# Design review: a minibinder for a YdeI/OmpD-like protein

The target was the bacteriocin resistance YdeI/OmpD-like protein from Flavobacteriaceae.

Target sequence: MMDEIEALVIPDDLKEQLIKYKNGMEYFDNLSKSNKKLLLYWVVSAKREVTRQMRIFEIAESASKI

Starting binder: DNSLEDRIFDVLDRIFRLVLRWLERPSSRDKRRIRRKADKLNILIDMFEAEQEAAEAAEEESDESRIRSRRMLRNLNFIREWIEDFLANS

Modelled complex:
């Protein structure tokens, strides 16, 4: 878990949601390393799948508004 | 329950949501809120570390519990660093 976060690995489910929005992947890629790691940790630390998907949706939706 | 671990993850969730909101619409008010919650987080992490040290000294926990707690503390120290980097560079 932490090794993948430190490597800035984007989980496939997060990536799939980001690409649905204009510039979603560009928005995420342009975040600082620390900001990427914070958001990645928030996603991967979810104990329940529904919580994980909600956090993914919030990140992708926020990216769409920029 | 109100375990120290639960309190830590509640504060973290609030920090993450504020960071996401700041990224969408930067504001000094939200940054100050993140700073205050990071200060609370640091106190809670220090308390968690002290409890782990006391439990290890008393030999009152299983090997599995000790390994889990040490891993959690290591992870929290990385997260704390990332939050401080955000605050310093945002």
């Amino acid at each position: 878990m932490m090794d993948e976060i430190e490597a800035l690995v984007i989980p496939d489910d997060l990536k799939e949601q980001l690409i649905k929005y204009k510039n979603g992947m560009e928005y995420f890629d342009n975040l600082s390393k620390s900001n990427k790691k914070l958001l990645l940790y928030w996603v991967v630390s979810a104990k329940r799948e529904v919580t994980r998907q909600m956090r993914i949706f919030e990140i992708a939706e926020s990216a769409s508004k920029i | 329950d109100n375990s120290l671990e639960d309190r830590i993850f509640d504060v973290l969730d609030r920090i993450f949501r504020l960071v996401l909101r700041w990224l969408e619409r930067p504001s000094s008010r939200d940054k100050r809120r993140i700073r205050r919650k990071a200060d609370k987080l640091n106190i809670l992490i220090d308390m968690f570390e002290a409890e782990q040290e006391a439990a290890e000294a008393a030999e009152e926990e299983s090997d599995e519990s000790r390994i889990r707690s040490r891993r959690m503390l290591r992870n929290l120290n990385f997260i704390r660093e990332w939050i401080e980097d955000f605050l310093a560079n945002s």

Every structure and every gain, loss or neutral result described here was computed, not measured.

## Mutant 1

The binder changes were F to V at position 16, R to Q at position 71 and E to A at position 84, and the predicted binding call was a loss. On helix 1, F16 had covered target L38, Y41 and W42, whereas valine reached only W42. On helix 3, Q71 grazed target M2 and A84 made no lasting contact. Binder W82 also left target M2 and I5, so reduced hydrophobic burial may have contributed. The starting design remained the parent.

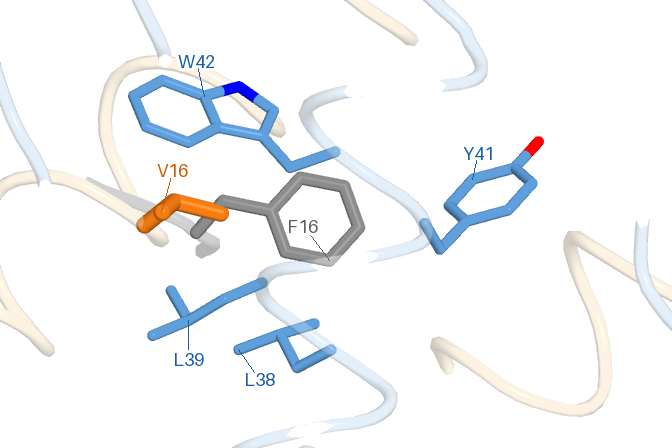
F to V at position 16, with the old side chain gray, the new one orange, and target L38, L39, Y41 and W42 blue. The close-ups each come from a single predicted structure, whose polar contacts are dashed; the discussion ignores those that don't recur across predictions.

## Mutant 2

With L to I at position 23 and E to D at position 24, both on helix 1, predicted binding was weaker than the parent's. I23 kept target L31 and added Y27 and N35. However, E24 had formed a hydrogen bond to target S62 and a salt bridge to K65, and aspartate, probably too short, made neither.

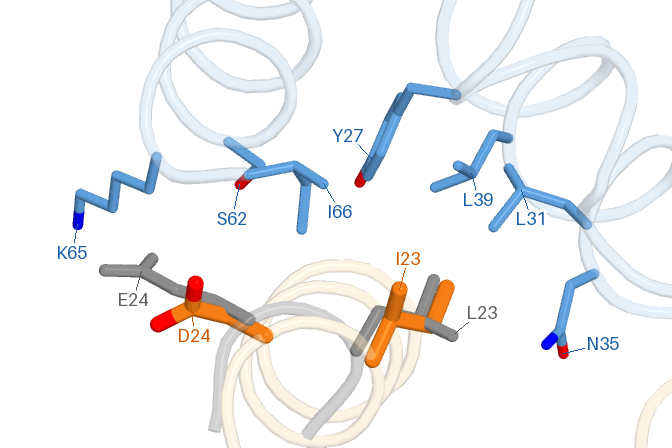
L to I at position 23 and E to D at position 24, near target Y27, L31, N35, S62 and K65.

## Mutant 3

Carrying F to E at position 9, F to L at position 16 and F to Y at position 78, the binder was expected to attach more firmly. On helix 1, F9 had only brushed target Y41, while E9 formed a salt bridge with target K47. L16 kept target L38 and W42 and traded Y41 for L39. On helix 3, Y78 retained target M2. The charge pair and leucine's fit were both plausible contributors, and this mutant became the parent.

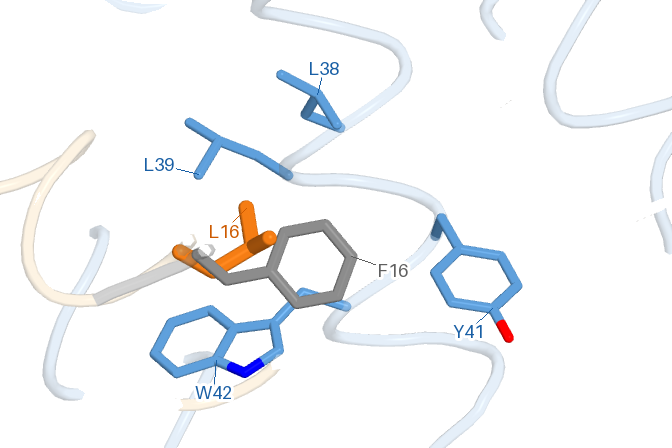
F to L at position 16, among target L38, L39, Y41 and W42.

## Mutant 4

For L to E at position 16, L to A at position 20 and L to F at position 23, the computed call was a large loss. L16 and L20 had filled the hydrophobic surface around target L39 and W42. The binder now docked differently, with E16 paired to target K37 but close to the like-charged target E6, A20 making only glancing contact, and F23 against target M2 and Y41. Charging one central leucine and truncating the other probably undid the original fit.

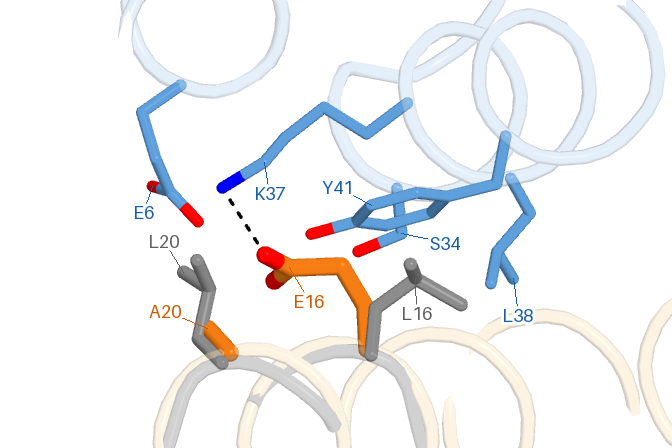
L to E at position 16 and L to A at position 20, with the old binder overlaid on the new pose, near target E6, K37 and Y41.

## Mutant 5

With L to F at position 16, E to L at position 24 and I to S at position 79, modelled binding was far weaker than the parent's. F16 exchanged target L39 for Y41. L24 lay against target S62 and K65 but could not keep the salt bridge. On helix 3, S79 still met target Y41, presumably burying less of its ring than isoleucine had.

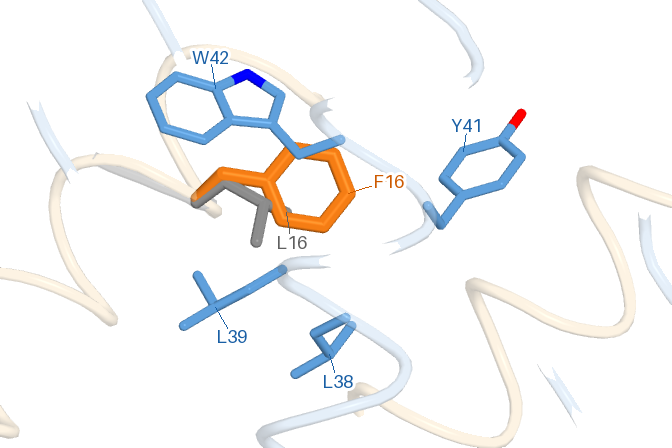
L to F at position 16, beside target L38, L39, Y41 and W42.

## Mutant 6

Carrying E to R at position 24 and I to L at position 79, the binder was predicted to attach less firmly. L79 preserved the contact with target Y41. R24 still lay against target K65, but as a positive residue it lost the salt bridge, which seemed the likelier cost.

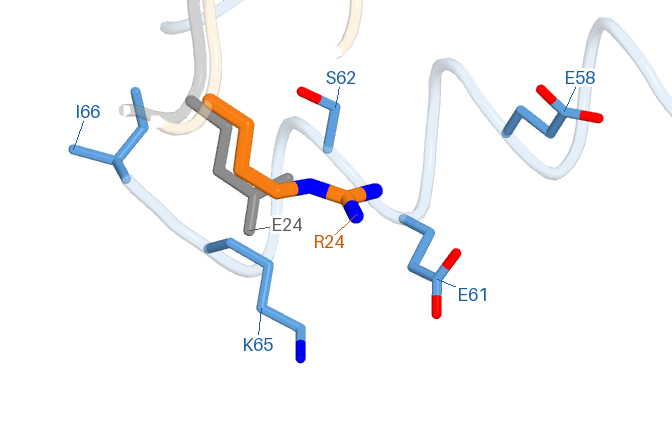
E to R at position 24, near target S62, K65 and I66.

## Mutant 7

The predicted call for R to H at position 17 and F to T at position 86 was a loss. On helix 1, R17 had rested on target W42 and formed a salt bridge with E58. The shorter, mostly neutral histidine hydrogen-bonded to target E58 but missed W42. T86, on helix 3, gave up only faint contacts. The binder also moved, drawing its L16 and L23 away from target L39 and L31, respectively.

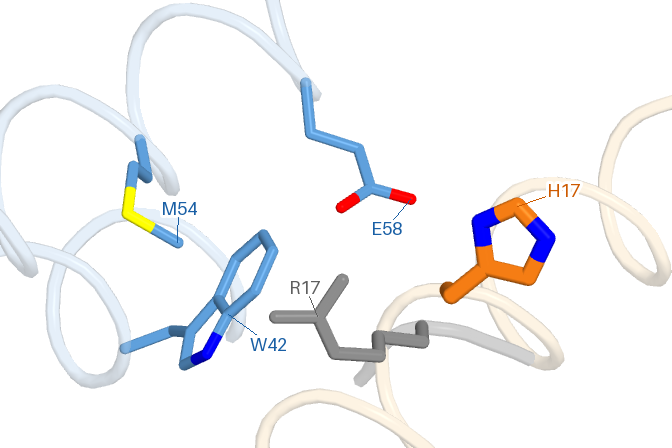
R to H at position 17, with target W42, M54 and E58.

## Mutant 8

With E to Y at position 9, L to V at position 23 and I to E at position 79, predicted binding was much weaker than the parent's. Y9 forfeited the salt bridge to target K47, while V23 kept target L31 and added Y27. E79 hydrogen-bonded to target Y41, but that may not have repaid placing a charge where isoleucine had sat against the ring.

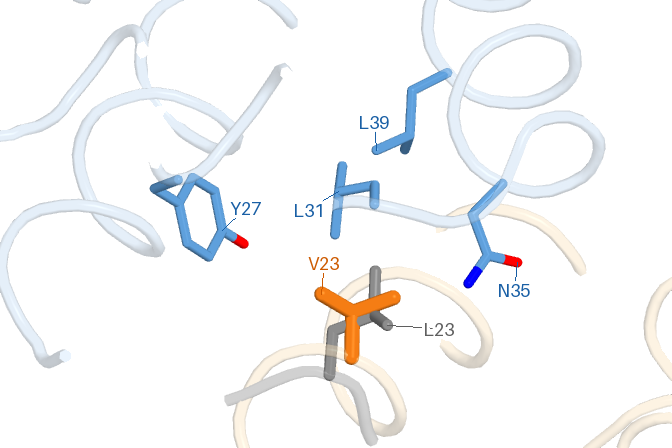
L to V at position 23, near target Y27, L31, N35 and L39.

## Mutant 9

Carrying D to A at position 13 and R to I at position 17, the binder was expected to hold less firmly. Alanine lost the hydrogen bond to target W42 and the salt bridge to R55. Isoleucine stayed against target W42 but could not pair with E58. Hydrophobic contact apparently could not replace this polar network on helix 1.

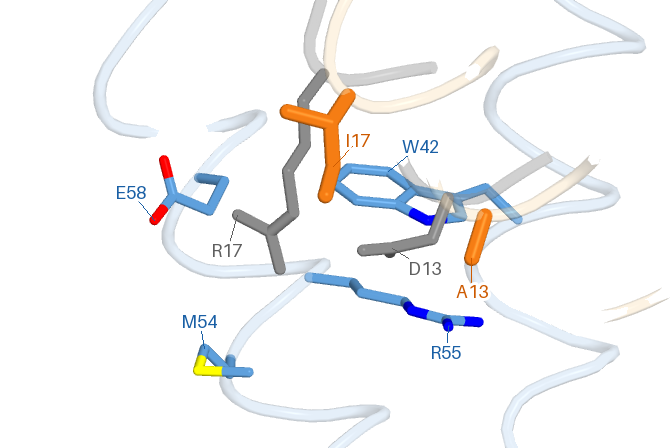
D to A at position 13 and R to I at position 17, facing target W42, R55 and E58.

## Mutant 10

For I to D at position 79 and W to Y at position 82, the computed binding call was essentially no change. D79 left target Y41 and hydrogen-bonded to target S45 and the W42 backbone. Y82 gave up target M2 and I5, kept K37 and L38, and gained Y41 and a hydrogen bond to E6. These new polar contacts on helix 3 may have offset the lost packing. The parent was retained.

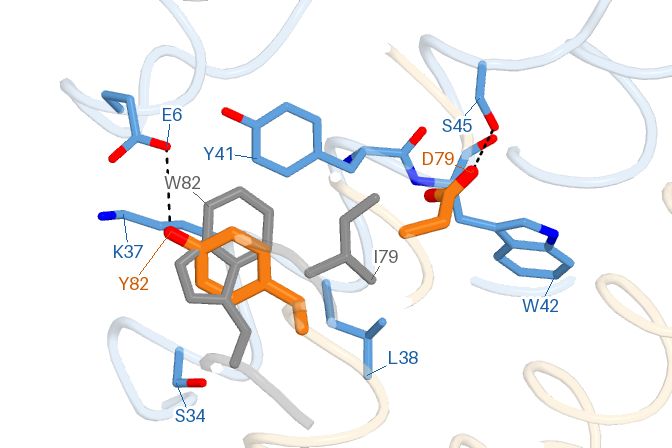
I to D at position 79 and W to Y at position 82, near target E6, K37, Y41, W42 and S45.

## Mutant 11

With D to V at position 13, E to W at position 24 and W to L at position 82, modelled binding fell far below the parent's. V13 lost the polar bonds to target W42 and R55, and W24 touched target K65 without a salt bridge. The smaller L82 kept target K37 and L38 but missed M2 and I5. Losses on both helices probably added up.

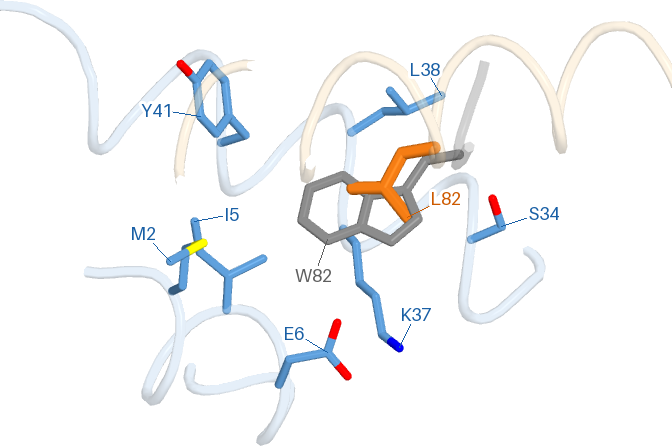
W to L at position 82, among target M2, I5, K37 and L38.

## Mutant 12

Carrying L to F at position 16, N to M at position 75 and Y to R at position 78, the binder was predicted to attach far less firmly. Both helix 3 positions left target M2: M75 met target S45, and R78 bonded to target E6 and Y41. F16 kept leucine's partners, but binder R17 lost target W42 and binder W82 lost target M2. The new bonds apparently did not compensate.

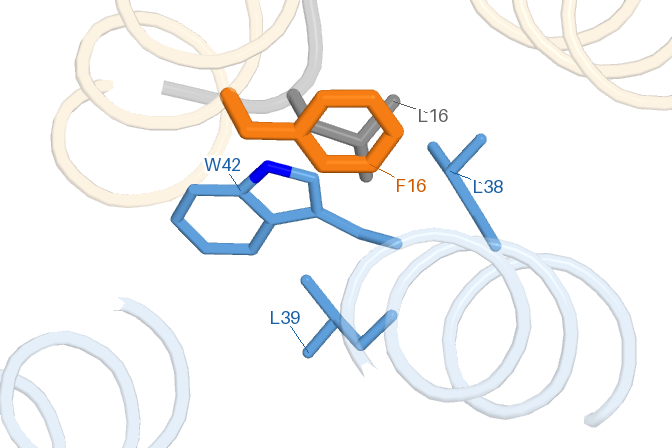
L to F at position 16, against target L38, L39 and W42.

## Mutant 13

The predicted call for L to Q at position 16, L to R at position 20 and D to Q at position 85 was a large loss. The leucines had sat on the target's hydrophobic patch, and D85 had hydrogen-bonded to target S34. The mutant could not be placed reliably, leaving no new contacts to interpret, though polar side chains plausibly suited that patch poorly.

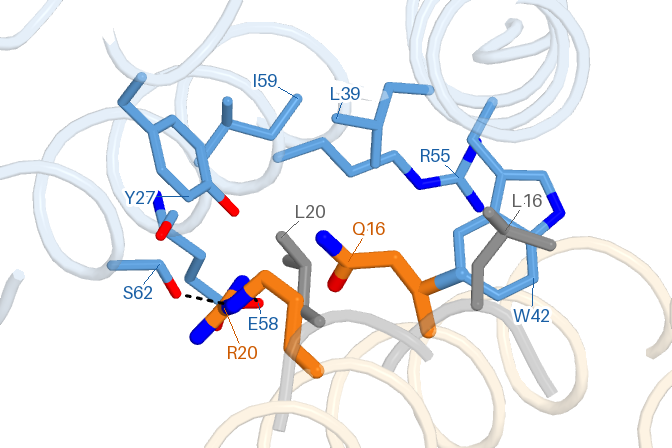
L to Q at position 16 and L to R at position 20, with target L39, W42, E58 and I59.

## Mutant 14

With D to E at position 13 and E to R at position 24, computed binding was weaker than the parent's. E13 preserved the bonds to target W42 and R55, although binder L16 lost target L39. R24 put a positive charge beside target K65 in place of a salt bridge. As in mutant 6, the charge reversal was the likelier cause, but it was not tested alone.

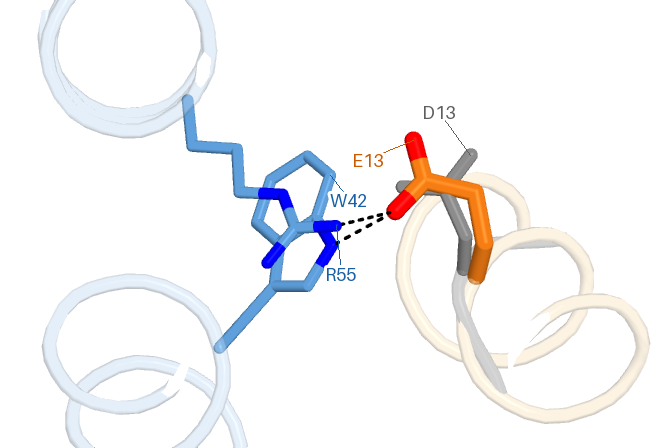
D to E at position 13, beside target W42 and R55.

## Mutant 15

Carrying L to F at both positions 16 and 20, the binder was expected to hold much less firmly. F16 kept the same neighbors, but F20 retained only target L39 and W42, losing E58, I59 and S62. The binder slid, and its L23 left target L31. The rings together were probably too bulky, suggesting that shape mattered as well as hydrophobicity.

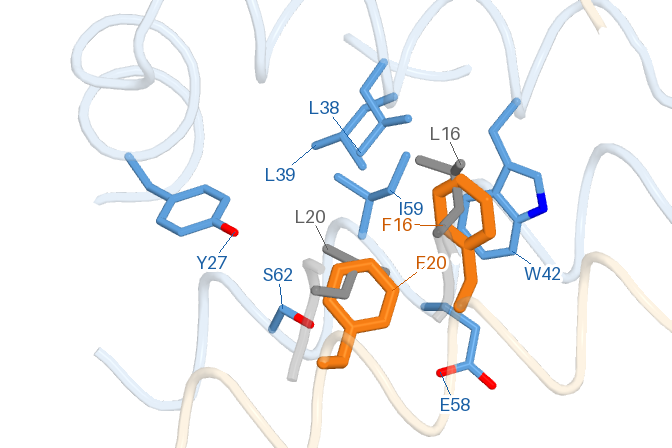
L to F at positions 16 and 20, among target L38, L39, W42, I59 and S62.

## Mutant 16

For D to E at position 13, L to F at position 16 and D to H at position 85, the modelled call was a large loss. E13 kept its salt bridge to target R55, but lost the W42 hydrogen bond and approached the negative target E58. H85 no longer hydrogen-bonded to target S34. F16 kept leucine's partners, so its contacts did not explain the drop.

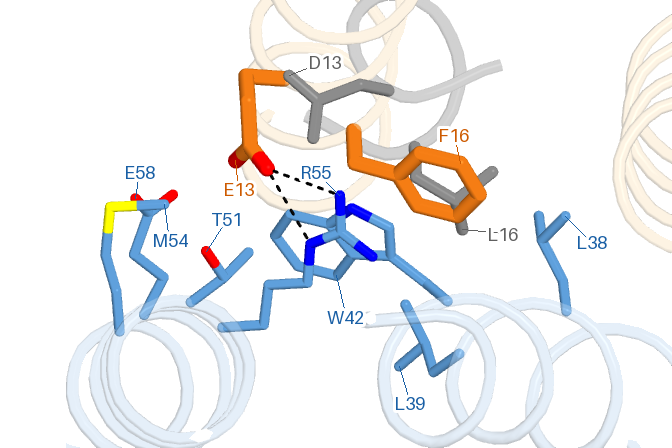
D to E at position 13 and L to F at position 16, near target L38, W42, R55 and E58.

## Mutant 17

With E to D at position 9, L to M at position 23 and Y to K at position 78, predicted binding was about the same as the parent's. D9 still paired with target K47, M23 kept target L31 and added N35 and L39, and K78 kept target M2 while forming a salt bridge with E6. The extra contacts brought no evident advantage, and the parent was kept.

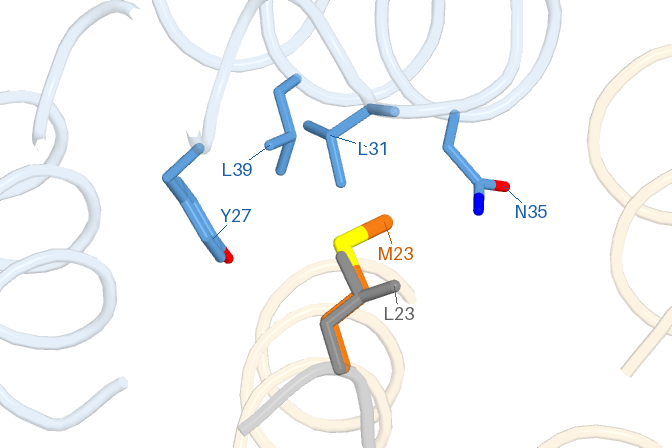
L to M at position 23, near target Y27, L31, N35 and L39.

## Mutant 18

Carrying L to V at position 16 and N to E at position 75, the binder was predicted to attach more firmly. V16 kept target L38 and W42 but lost L39. E75 retained target M2 and added packing and a hydrogen bond to Y41, while binder L20 gained a backbone hydrogen bond to target S62. Valine had also appeared in mutant 1, so the benefit may have come from E75 or the combination. This mutant became the parent.

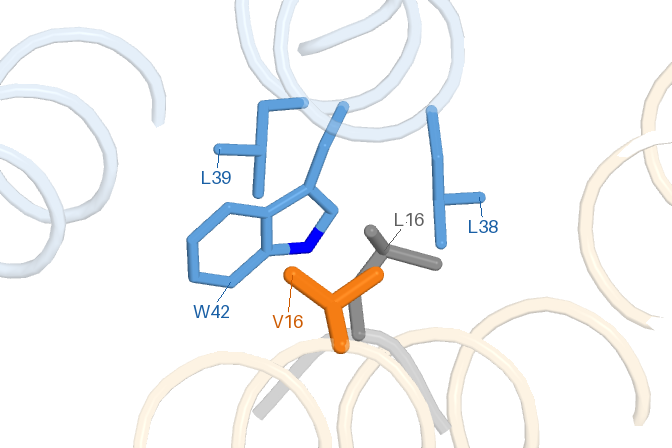
L to V at position 16, beside target L38, L39 and W42.

## Mutant 19

The computed call for R to L at position 17 and E to K at position 24 was a loss. L17 still touched target E58 but lost the salt bridge and the W42 contact. K24 stayed against target S62 without the hydrogen bond and left K65 and I66. The binder settled into an altered position, where new salt bridges to target K47 and R48 apparently did not compensate.

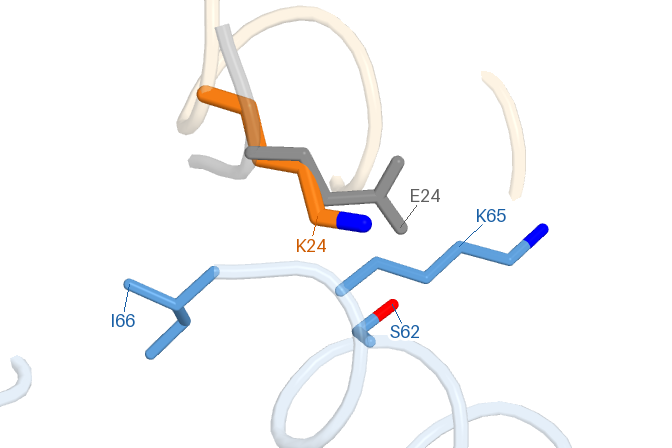
E to K at position 24, near target S62, K65 and I66.

## The resulting design

Mutant 18 was the best predicted binder, with a confidently modelled interface. Relative to the start, it carried F to E at position 9, F to V at position 16, N to E at position 75 and F to Y at position 78.

Final binder: DNSLEDRIEDVLDRIVRLVLRWLERPSSRDKRRIRRKADKLNILIDMFEAEQEAAEAAEEESDESRIRSRRMLRELNYIREWIEDFLANS

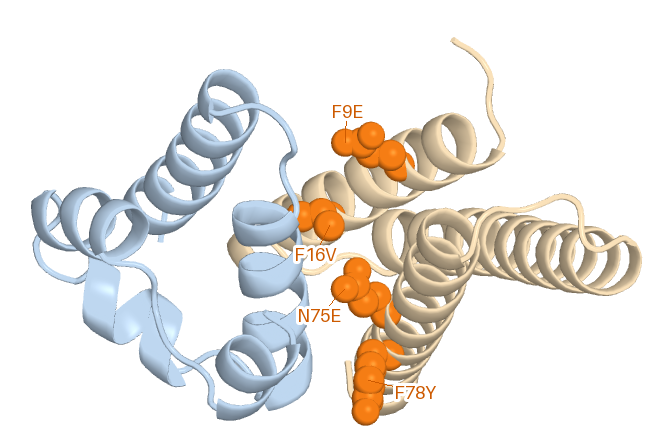
The final complex, with the target pale blue, the binder pale orange and side chains that differ from the start as orange spheres.

No change was tested alone, so the preferences at each position were inferred. At the center of helix 1, the predictions favored aliphatic side chains: leucine or, in the final context, valine at 16 against target L38 and W42, and leucine at 20 against target L39 and I59. Leucine or methionine served at 23, against target L31. Around this core they favored complementary polar groups: an acid at 9 for target K47 (R55 in the final model), D13 for target W42 and R55, R17 for target E58, and E24 for target S62 and K65.

On helix 3, they favored E75 and I79 against target Y41, Y78 on target M2, W82 across target M2, I5, K37 and L38, and D85 at target S34. Lysine at 78, or D79 together with Y82, was tolerated in mutants that made new polar bonds.

The predictions argued against polar or charged residues at 16 and 20, and against restoring phenylalanine at 16, which always accompanied a large loss. They also disfavored every mutant that replaced D13, R17 or E24, even when the charge was preserved.